Researcher: The target is an AB hydrolase-1 domain-containing protein from leotiomyceta.

Target sequence: MATLQTVQTQFASVDGVNVAYRRFGKQNTFPLLYVNHLRGSIDVLDPLLFNIIAKIREVILYDSFGIGHSEGAVPDSTIAMASIATKLLAAVGVSKVDVIGFSMGGRVAQILAWDYPQLVHNPPLETA

Starting minibinder: DDEEEEIEELVEALPKKIYEFFKNEGEVTIVVNRNGKTPVFDFDPDDEEDYSEEKIEETAEKIVKFLQ

Modelled complex:
């Protein structure tokens, strides 16, 4: 099974900006999107934690605009950060995720769940 | 079973990660999607009870249940 350390970094174009991401883990559910804190990149994530999460969920990790290996400039709002996340998911062919975020990433996750309910949130049994 | 063992590993690892965010960031906002409604776990940086070991472990258990 691929790990955070072994999975290849991939790139997707989001509004003309190259965004670095990694996608790995158990594929029996829809993916988990992790939204990092503002200064966080994939390269500084704790591999022990994310490798454990990947054993039970497929995980999508990404460097937002202007962070890590992604191009562009850091957005000036959490609303813009959320919009970028939705476009990344669309670019990689993902239409439904669970989301978790820590610190600033938690704010972005709130906006995703509230403003993009078709993407992040599914009512219980809606997909059953 | 392999899945139960891996869940136990996550339950053991996640509280440390939450504590590290609390110590280093001074605030922790954790949002998870949940069936029916998106739960919000928001910690008040001025309320030290939100960052107690007991509360952090409760939060970690909720996140693990969500991830399953």
């Amino acid at each position: 099974m691929a790990t955070l350390q072994t999975v290849q970094t991939q790139f997707a174009s989001v509004d003309g900006v190259n965004v670095a991401y990694r996608r790995f883990g158990k594929q029996n559910t829809f993916p988990l999107l992790y939204v990092n804190h503002l200064r966080g990149s994939i390269d500084v994530l704790d591999p022990l934690l994310f490798n454990i999460i990947a054993k039970i969920r497929e995980v999508i990790l990404y460097d937002s605009f202007g962070i890590g290996h992604s191009e562009g400039a850091v957005p000036d709002s959490t609303i813009a950060m959320a919009s970028i996340a939705t476009k990344l998911l669309a670019a990689v062919g993902v239409s439904k995720v669970d989301v978790i975020g820590f610190s600033m990433g938690g704010r972005v996750a709130q906006i995703l769940a509230w403003d993009y309910p078709q993407l992040v949130h599914n009512p219980p049994l809606e997909t059953a | 079973d392999d899945e139960e063992e891996e869940i136990e590993e996550l339950v053991e690892a996640l509280p440390k990660k939450i504590y590290e965010f609390f110590k280093n960031e001074g605030e922790v906002t954790i949002v998870v999607n949940r069936n029916g409604k998106t739960p919000v776990f928001d910690f008040d940086p001025d309320d030290e009870e939100d960052y107690s070991e007991e509360k952090i472990e409760e939060t970690a258990e909720k996140i693990v249940k969500f991830l399953q």

All structures and binding outcomes here are computed rather than measured.

If the binder takes E to Y at position 9, V to T at 31 and V to T at 40, is it predicted to lose grip?

Modeller: Yes, its predicted grip loosens. Y9 still lies against target I52 but gives up the salt bridge to K55. T31 keeps its backbone pairing with target G101 and adds a hydrogen bond to G106, while T40 gains one to Q110. These bonds may not repay the lost charge pair and the cost of burying a hydroxyl.

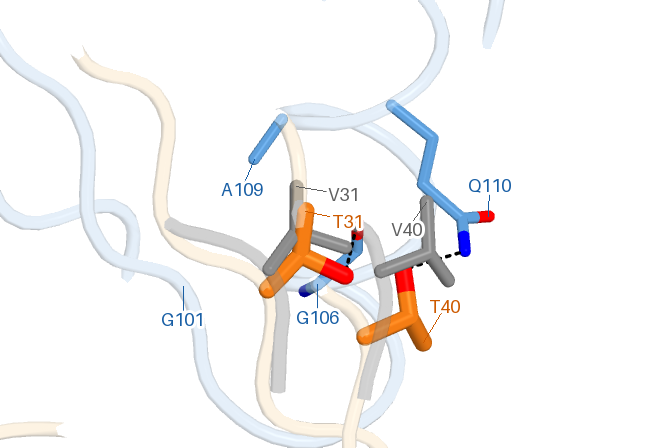
V to T at positions 31 and 40 near target G101, G106 and Q110, with old side chains gray, new ones orange and target residues blue. Throughout, dashed lines are the polar contacts of just the one model drawn; the text goes by what most predictions agree on, which may be fewer bonds.

Researcher: Does T to L at position 29, I to T at 30 and I to M at 63 give less or more avid binding?

Modeller: Less avid, by prediction, and the mutant has no reliable placement. In the starting design, T29 pairs its backbone with target S103, I30 rests on I100 and F102, and I63 grazes I100. Polar threonine at 30 plausibly suits that greasy patch poorly.

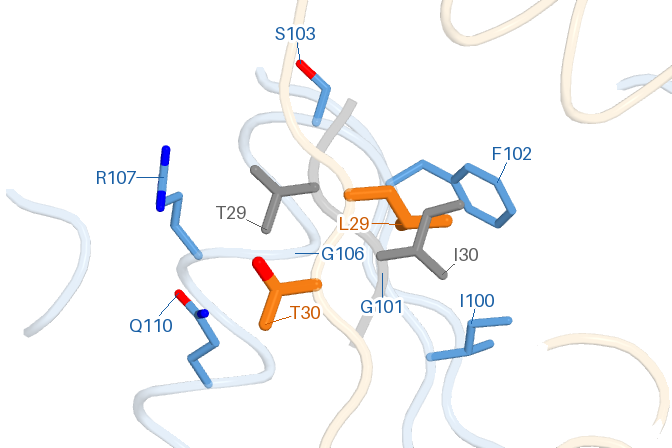
T to L at position 29 and I to T at 30, overlaid on the earlier pose near target I100, F102 and S103.

Researcher: Consider K to H at position 17 and F to A at 21. Do they raise, lower or preserve binding?

Modeller: They roughly preserve predicted binding, and the starting design stays the running best. Alanine gives up F21's contacts with target H37 and F102, but H17 reaches F102 while keeping L49. One ring may be covering for the other.

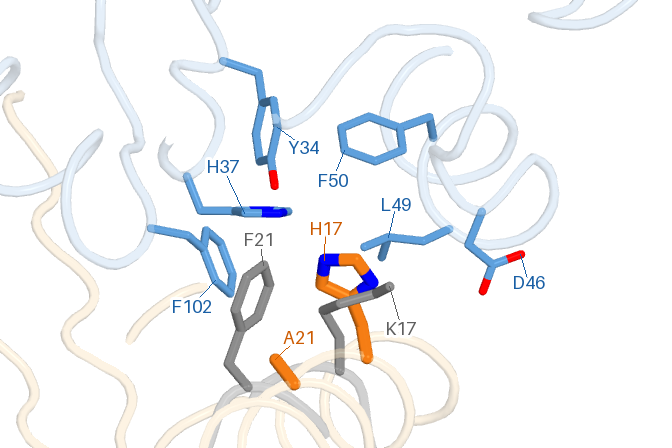
K to H at position 17 and F to A at 21, near target H37, L49 and F102.

Researcher: Would E to S at position 27, R to Q at 34 and V to T at 40 bind weaker or stronger?

Modeller: Weaker, most likely, with no dependable model of the complex. The original residues only brush target S103, H121 and Q110, respectively, so their contacts do little to explain it.

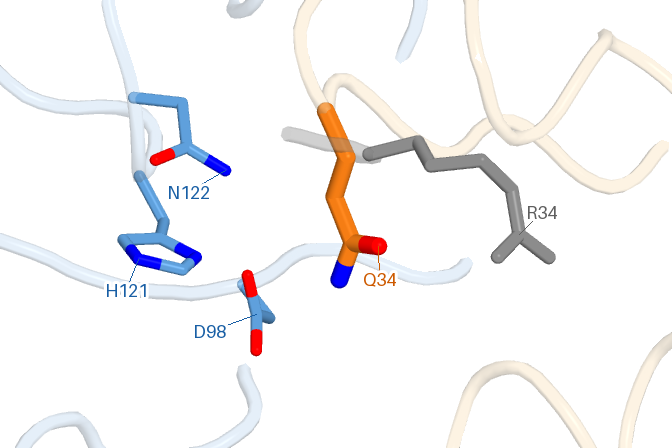
R to Q at position 34, near target D98, H121 and N122.

Researcher: With E to D at position 6, N to Y at 33 and L to E at 67, would the binder lose grip?

Modeller: Yes, its predicted grip loosens sharply, and its position becomes uncertain. E6 lies against target K55, N33 pairs with V99 and touches V120, and L67 meets L32. A charge beside that target leucine, or a bulky ring on the paired strand, could be responsible.

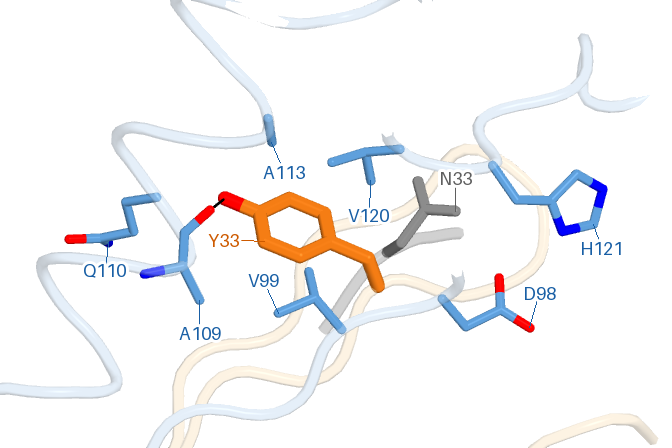
N to Y at position 33, near target V99, A113 and V120.

Researcher: Is binding less or more avid with L to P at position 10, L to I at 14 and E to D at 25?

Modeller: Far less avid, the prediction says, with no trustworthy pose. L10 covers target I52 and I53, L14 covers L49, and E25 skims H37 and S103. Proline lacks the backbone hydrogen a helix needs, so it probably distorts the binder's first helix.

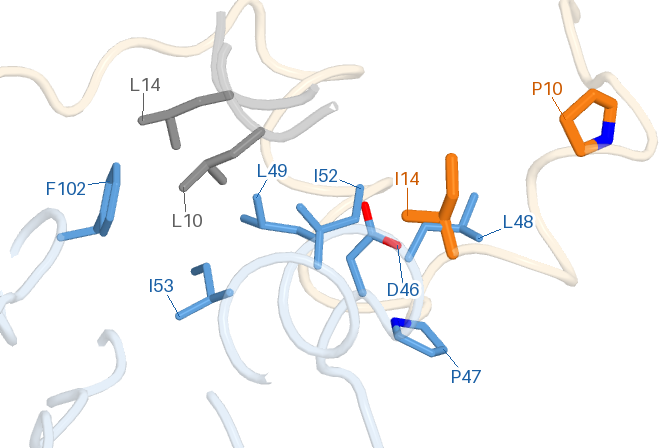
L to P at position 10 and L to I at 14, overlaid on the earlier pose near target L49, I52 and I53.

Researcher: Consider L to V at position 10 with N to Y at 33. What happens to binding?

Modeller: Predicted binding falls, and the docking is unresolved. Valine may be too short to reach target I52 as L10 does, and tyrosine may crowd the space by V99 and V120. Both mutants with Y33 fare poorly, though neither isolates it.

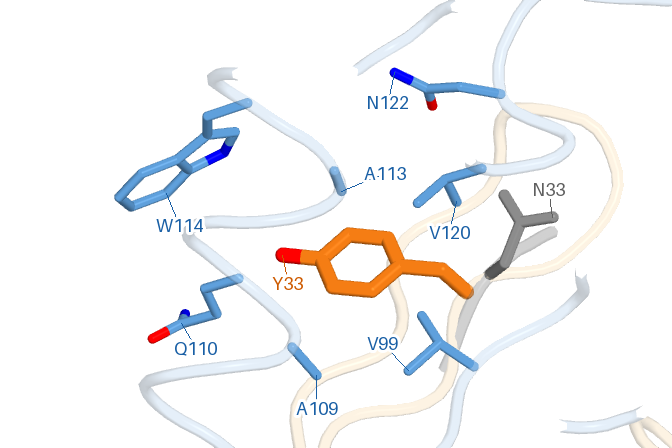
N to Y at position 33, near target V99, A109 and V120.

Researcher: Would K to Y at position 37 and V to A at 40 bind weaker or stronger?

Modeller: Weaker, most likely, and without a settled pose. K37 has no lasting target contact and V40 only grazes target Q110, so the contacts leave this unexplained.

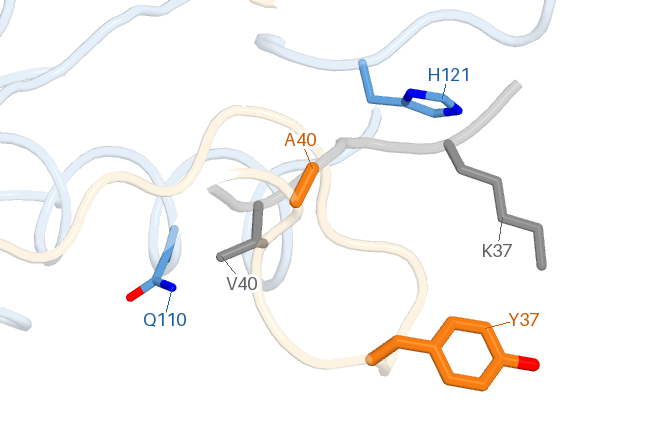
K to Y at position 37 and V to A at 40, overlaid on the earlier pose near target Q110 and H121.

Researcher: Would V to I at position 32 and R to E at 34 cost the binder grip?

Modeller: Yes, the predicted grip loosens, and no placement is convincing. V32 sits against target I100, where a larger side chain may not fit. R34 just reaches target H121, but acidic D98 is nearby and could repel a glutamate.

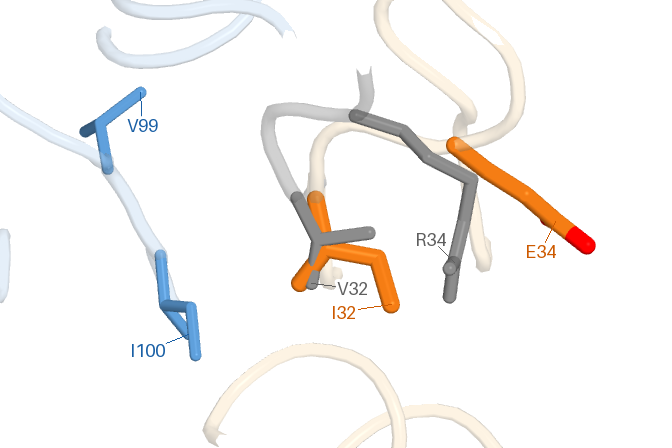
V to I at position 32 and R to E at 34, near target V99 and I100.

Researcher: Does I to L at position 30, V to T at 31 and L to V at 67 bind less or more avidly?

Modeller: Much less avidly in the prediction, which finds no firm pose. All three alter nonpolar contacts: I30 with target I100 and F102, V31 with G106, A109 and Q110, and L67 with L32. Side-chain shape may matter here as well as greasiness.

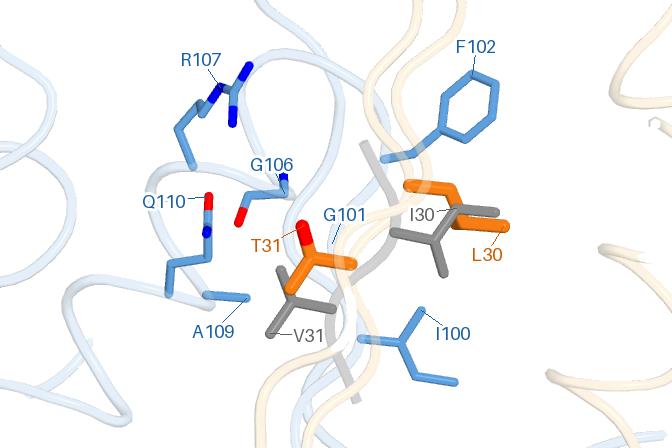
I to L at position 30 and V to T at 31, near target I100, F102 and G106.

Researcher: Consider E to M at position 6, F to M at 21 and N to V at 33. Do they raise, lower or preserve binding?

Modeller: They raise predicted binding, making this the running best. M6 adds target I56 to its K55 contact, while M21 keeps F102 and lets go of H37. V33 retains the backbone pairing with target V99, and its side chain now meets V99, A109 and A113 as well as V120. Elsewhere, binder A13 gains target L48 and L49, while binder L10 and L14 lose contacts and E3 loses its salt bridge. Better nonpolar coverage probably helps, though no single mutation can take the credit.

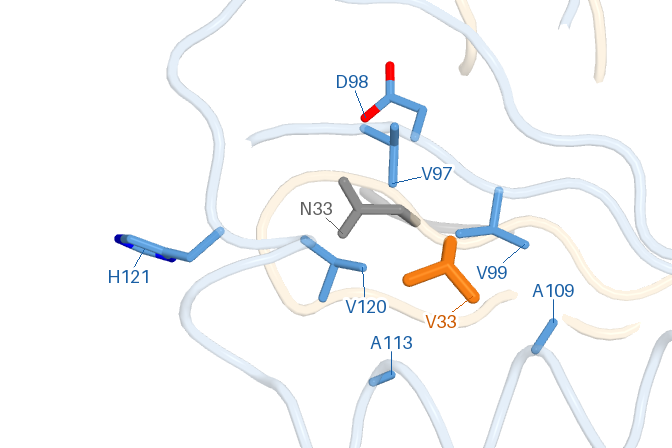
N to V at position 33, near target V99, A109, A113 and V120.

Researcher: On that design, would M to I at position 6 and V to I at 33 bind weaker or stronger?

Modeller: Stronger, most likely, and both are carried forward. Each keeps its partners: target K55 and I56 for I6, and V99, A109, A113 and V120 for I33. Binder Q68 also gains target I56, although a couple of hydrogen bonds disappear elsewhere. Isoleucine may simply fill these sites more snugly.

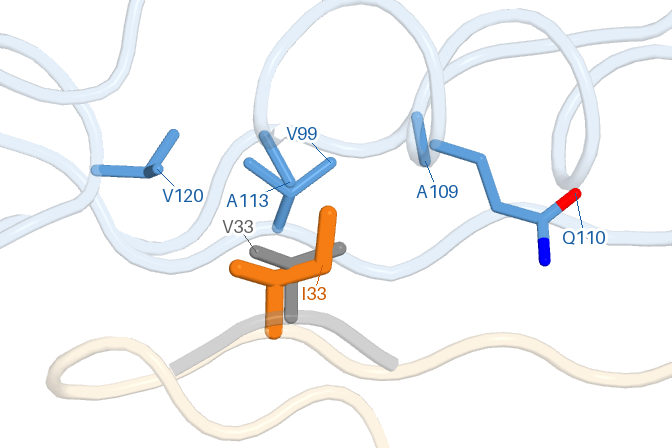
V to I at position 33, near target V99, A109, A113 and V120.

Researcher: With I to V at position 6, M to R at 21 and V to L at 31, would it lose grip?

Modeller: Yes, the predicted loss is large, and the pose becomes unreliable. Valine offers target I56 less surface, and arginine brings a charge to F102. Leucine may be too big where V31 sits close against target G106.

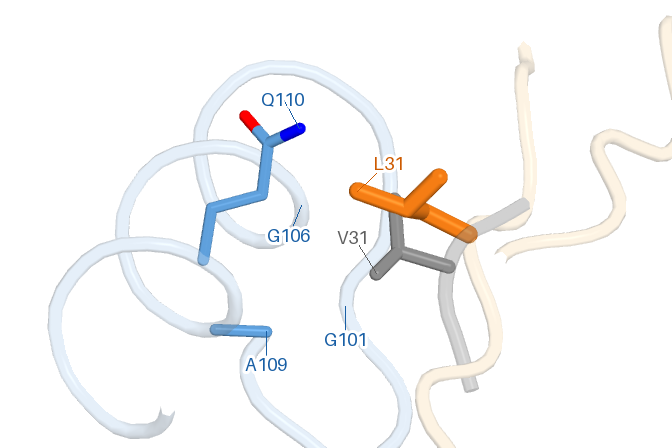
V to L at position 31, near target G101, G106 and Q110.

Researcher: Is binding less or more avid with E to G at position 12, G to N at 36 and T to V at 59?

Modeller: More avid, by prediction, so this becomes the running best. N36 rests against target H121, which the glycine only brushed. Positions 12 and 59 have no persistent target contact before or after, but could act through the binder's own fold, so N36 is only a candidate explanation.

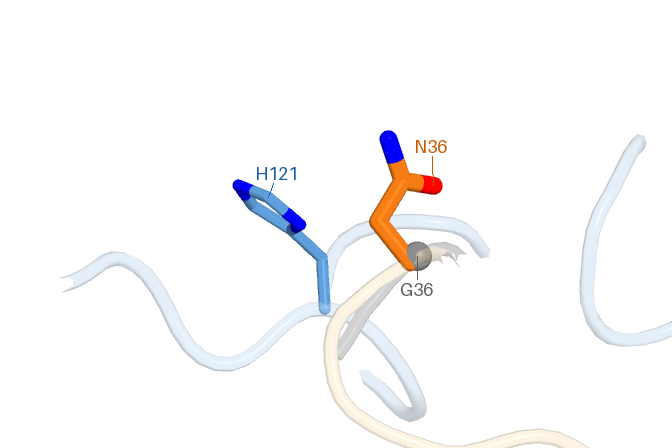
G to N at position 36, beside target H121.

Researcher: Consider I to S at position 6 and L to I at 10. What do they do to binding?

Modeller: They lower predicted binding greatly, leaving no credible pose. Small, polar serine probably cannot cover target K55 and I56 as I6 does. Isoleucine at 10 branches nearer the backbone than leucine and may meet target I52 awkwardly.

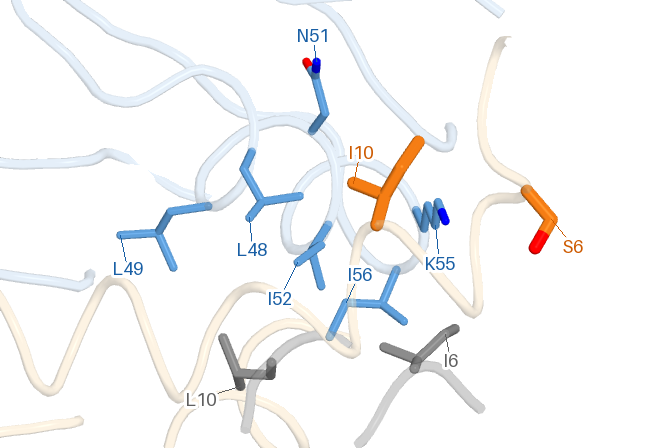
I to S at position 6 and L to I at 10, overlaid on the earlier pose near target I52, K55 and I56.

Researcher: Would E to L at position 3, N to G at 35 and V to A at 64 bind weaker or stronger?

Modeller: Much weaker, most likely. Position 3 stays clear of the target, and G35 gains a backbone hydrogen bond with target V120. But A64 hardly reaches target I56, which V64 covers, and the first helix loses contacts with L49 and S103. Thinner packing may outweigh the new bond.

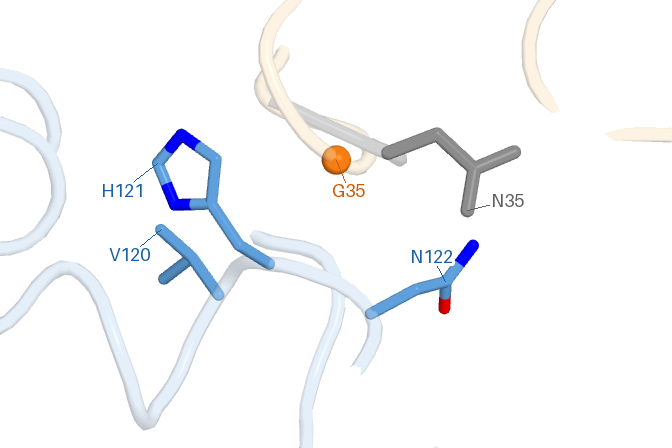
N to G at position 35, near target V120, H121 and N122.

Researcher: Would M to F at position 21, V to A at 32 and V to I at 64 loosen its grip?

Modeller: Yes, severely in the prediction, and the binder shifts. F21 touches target H37 and F102 but not S103, A32 still meets I100, and I64 loses I56. Binder A13 also leaves target L48 and L49. Since the starting design accommodates F21, the size changes at 32 and 64 seem likelier causes.

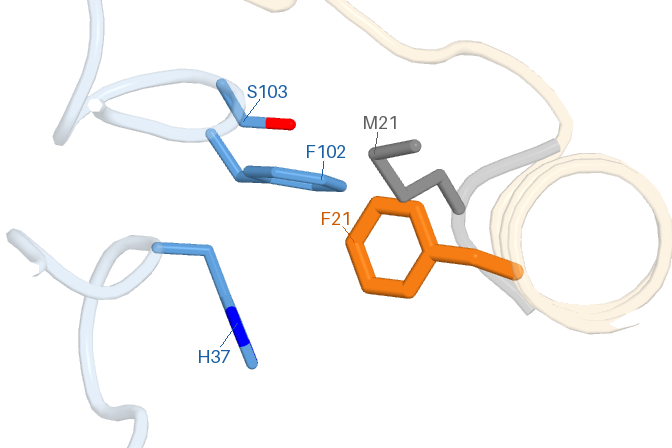
M to F at position 21, with the old binder overlaid on the new pose near target H37, F102 and S103.

Researcher: Does E to M at position 9, T to A at 38 and V to S at 64 bind less or more avidly?

Modeller: Far less avidly, as modelled. M9 touches target I52 and K55 but cannot form the salt bridge. A38 loses a light contact with target Q110 and A113, and S64 scarcely reaches I56. The losses at 9 and 64 echo earlier mutants, suggesting both positions matter.

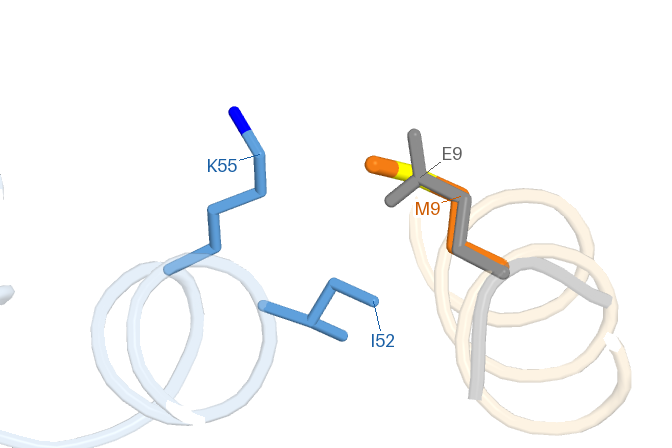
E to M at position 9, near target I52 and K55.

Researcher: Which design is best overall, and what does this target want?

Modeller: The best carries I6, G12, M21, I33, N36 and V59. It is predicted to bind far better than the start, with a confidently modelled interface.

Final sequence: DDEEEIIEELVGALPKKIYEMFKNEGEVTIVVIRNNKTPVFDFDPDDEEDYSEEKIEEVAEKIVKFLQ

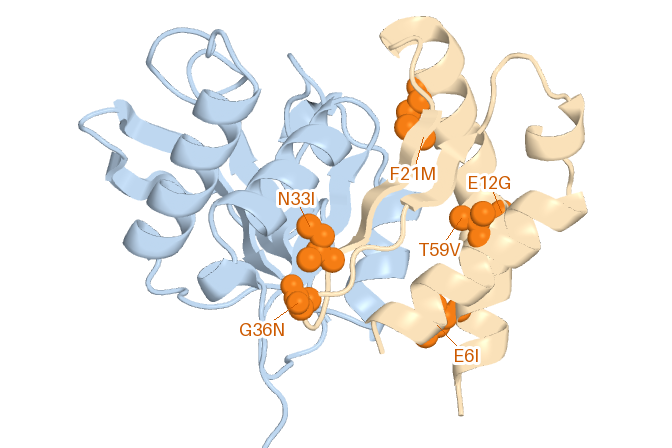
The final complex, with the target pale blue, the binder pale orange and side chains that differ from the start as orange spheres.

Modeller: The predictions favor a binder strand, positions 29 to 33, paired through its backbone with target V99, G101 and S103. Its side chains should be branched and nonpolar: I30 and V32 against target I100, compact V31 against G106, and I33 among V99, A109, A113 and V120.

They also favor nonpolar cover for the target helix from L48 to I56, supplied by binder I6, L10, A13, V64 and L67, with M21 on target F102. At the edges, binder E9, E27 and R34 form salt bridges with target K55, R107 and D98, respectively, and N36 meets H121.

Most lessons come from combined mutations, so they are tentative. The predictions argue against proline in the first helix, tyrosine at 33, polar replacements at 30, 31 or 67, shrinking 6, resizing 31, 32 or 64, and removing the acid at 9. Extra hydrogen bonds do not appear to make up for lost packing or charge pairing.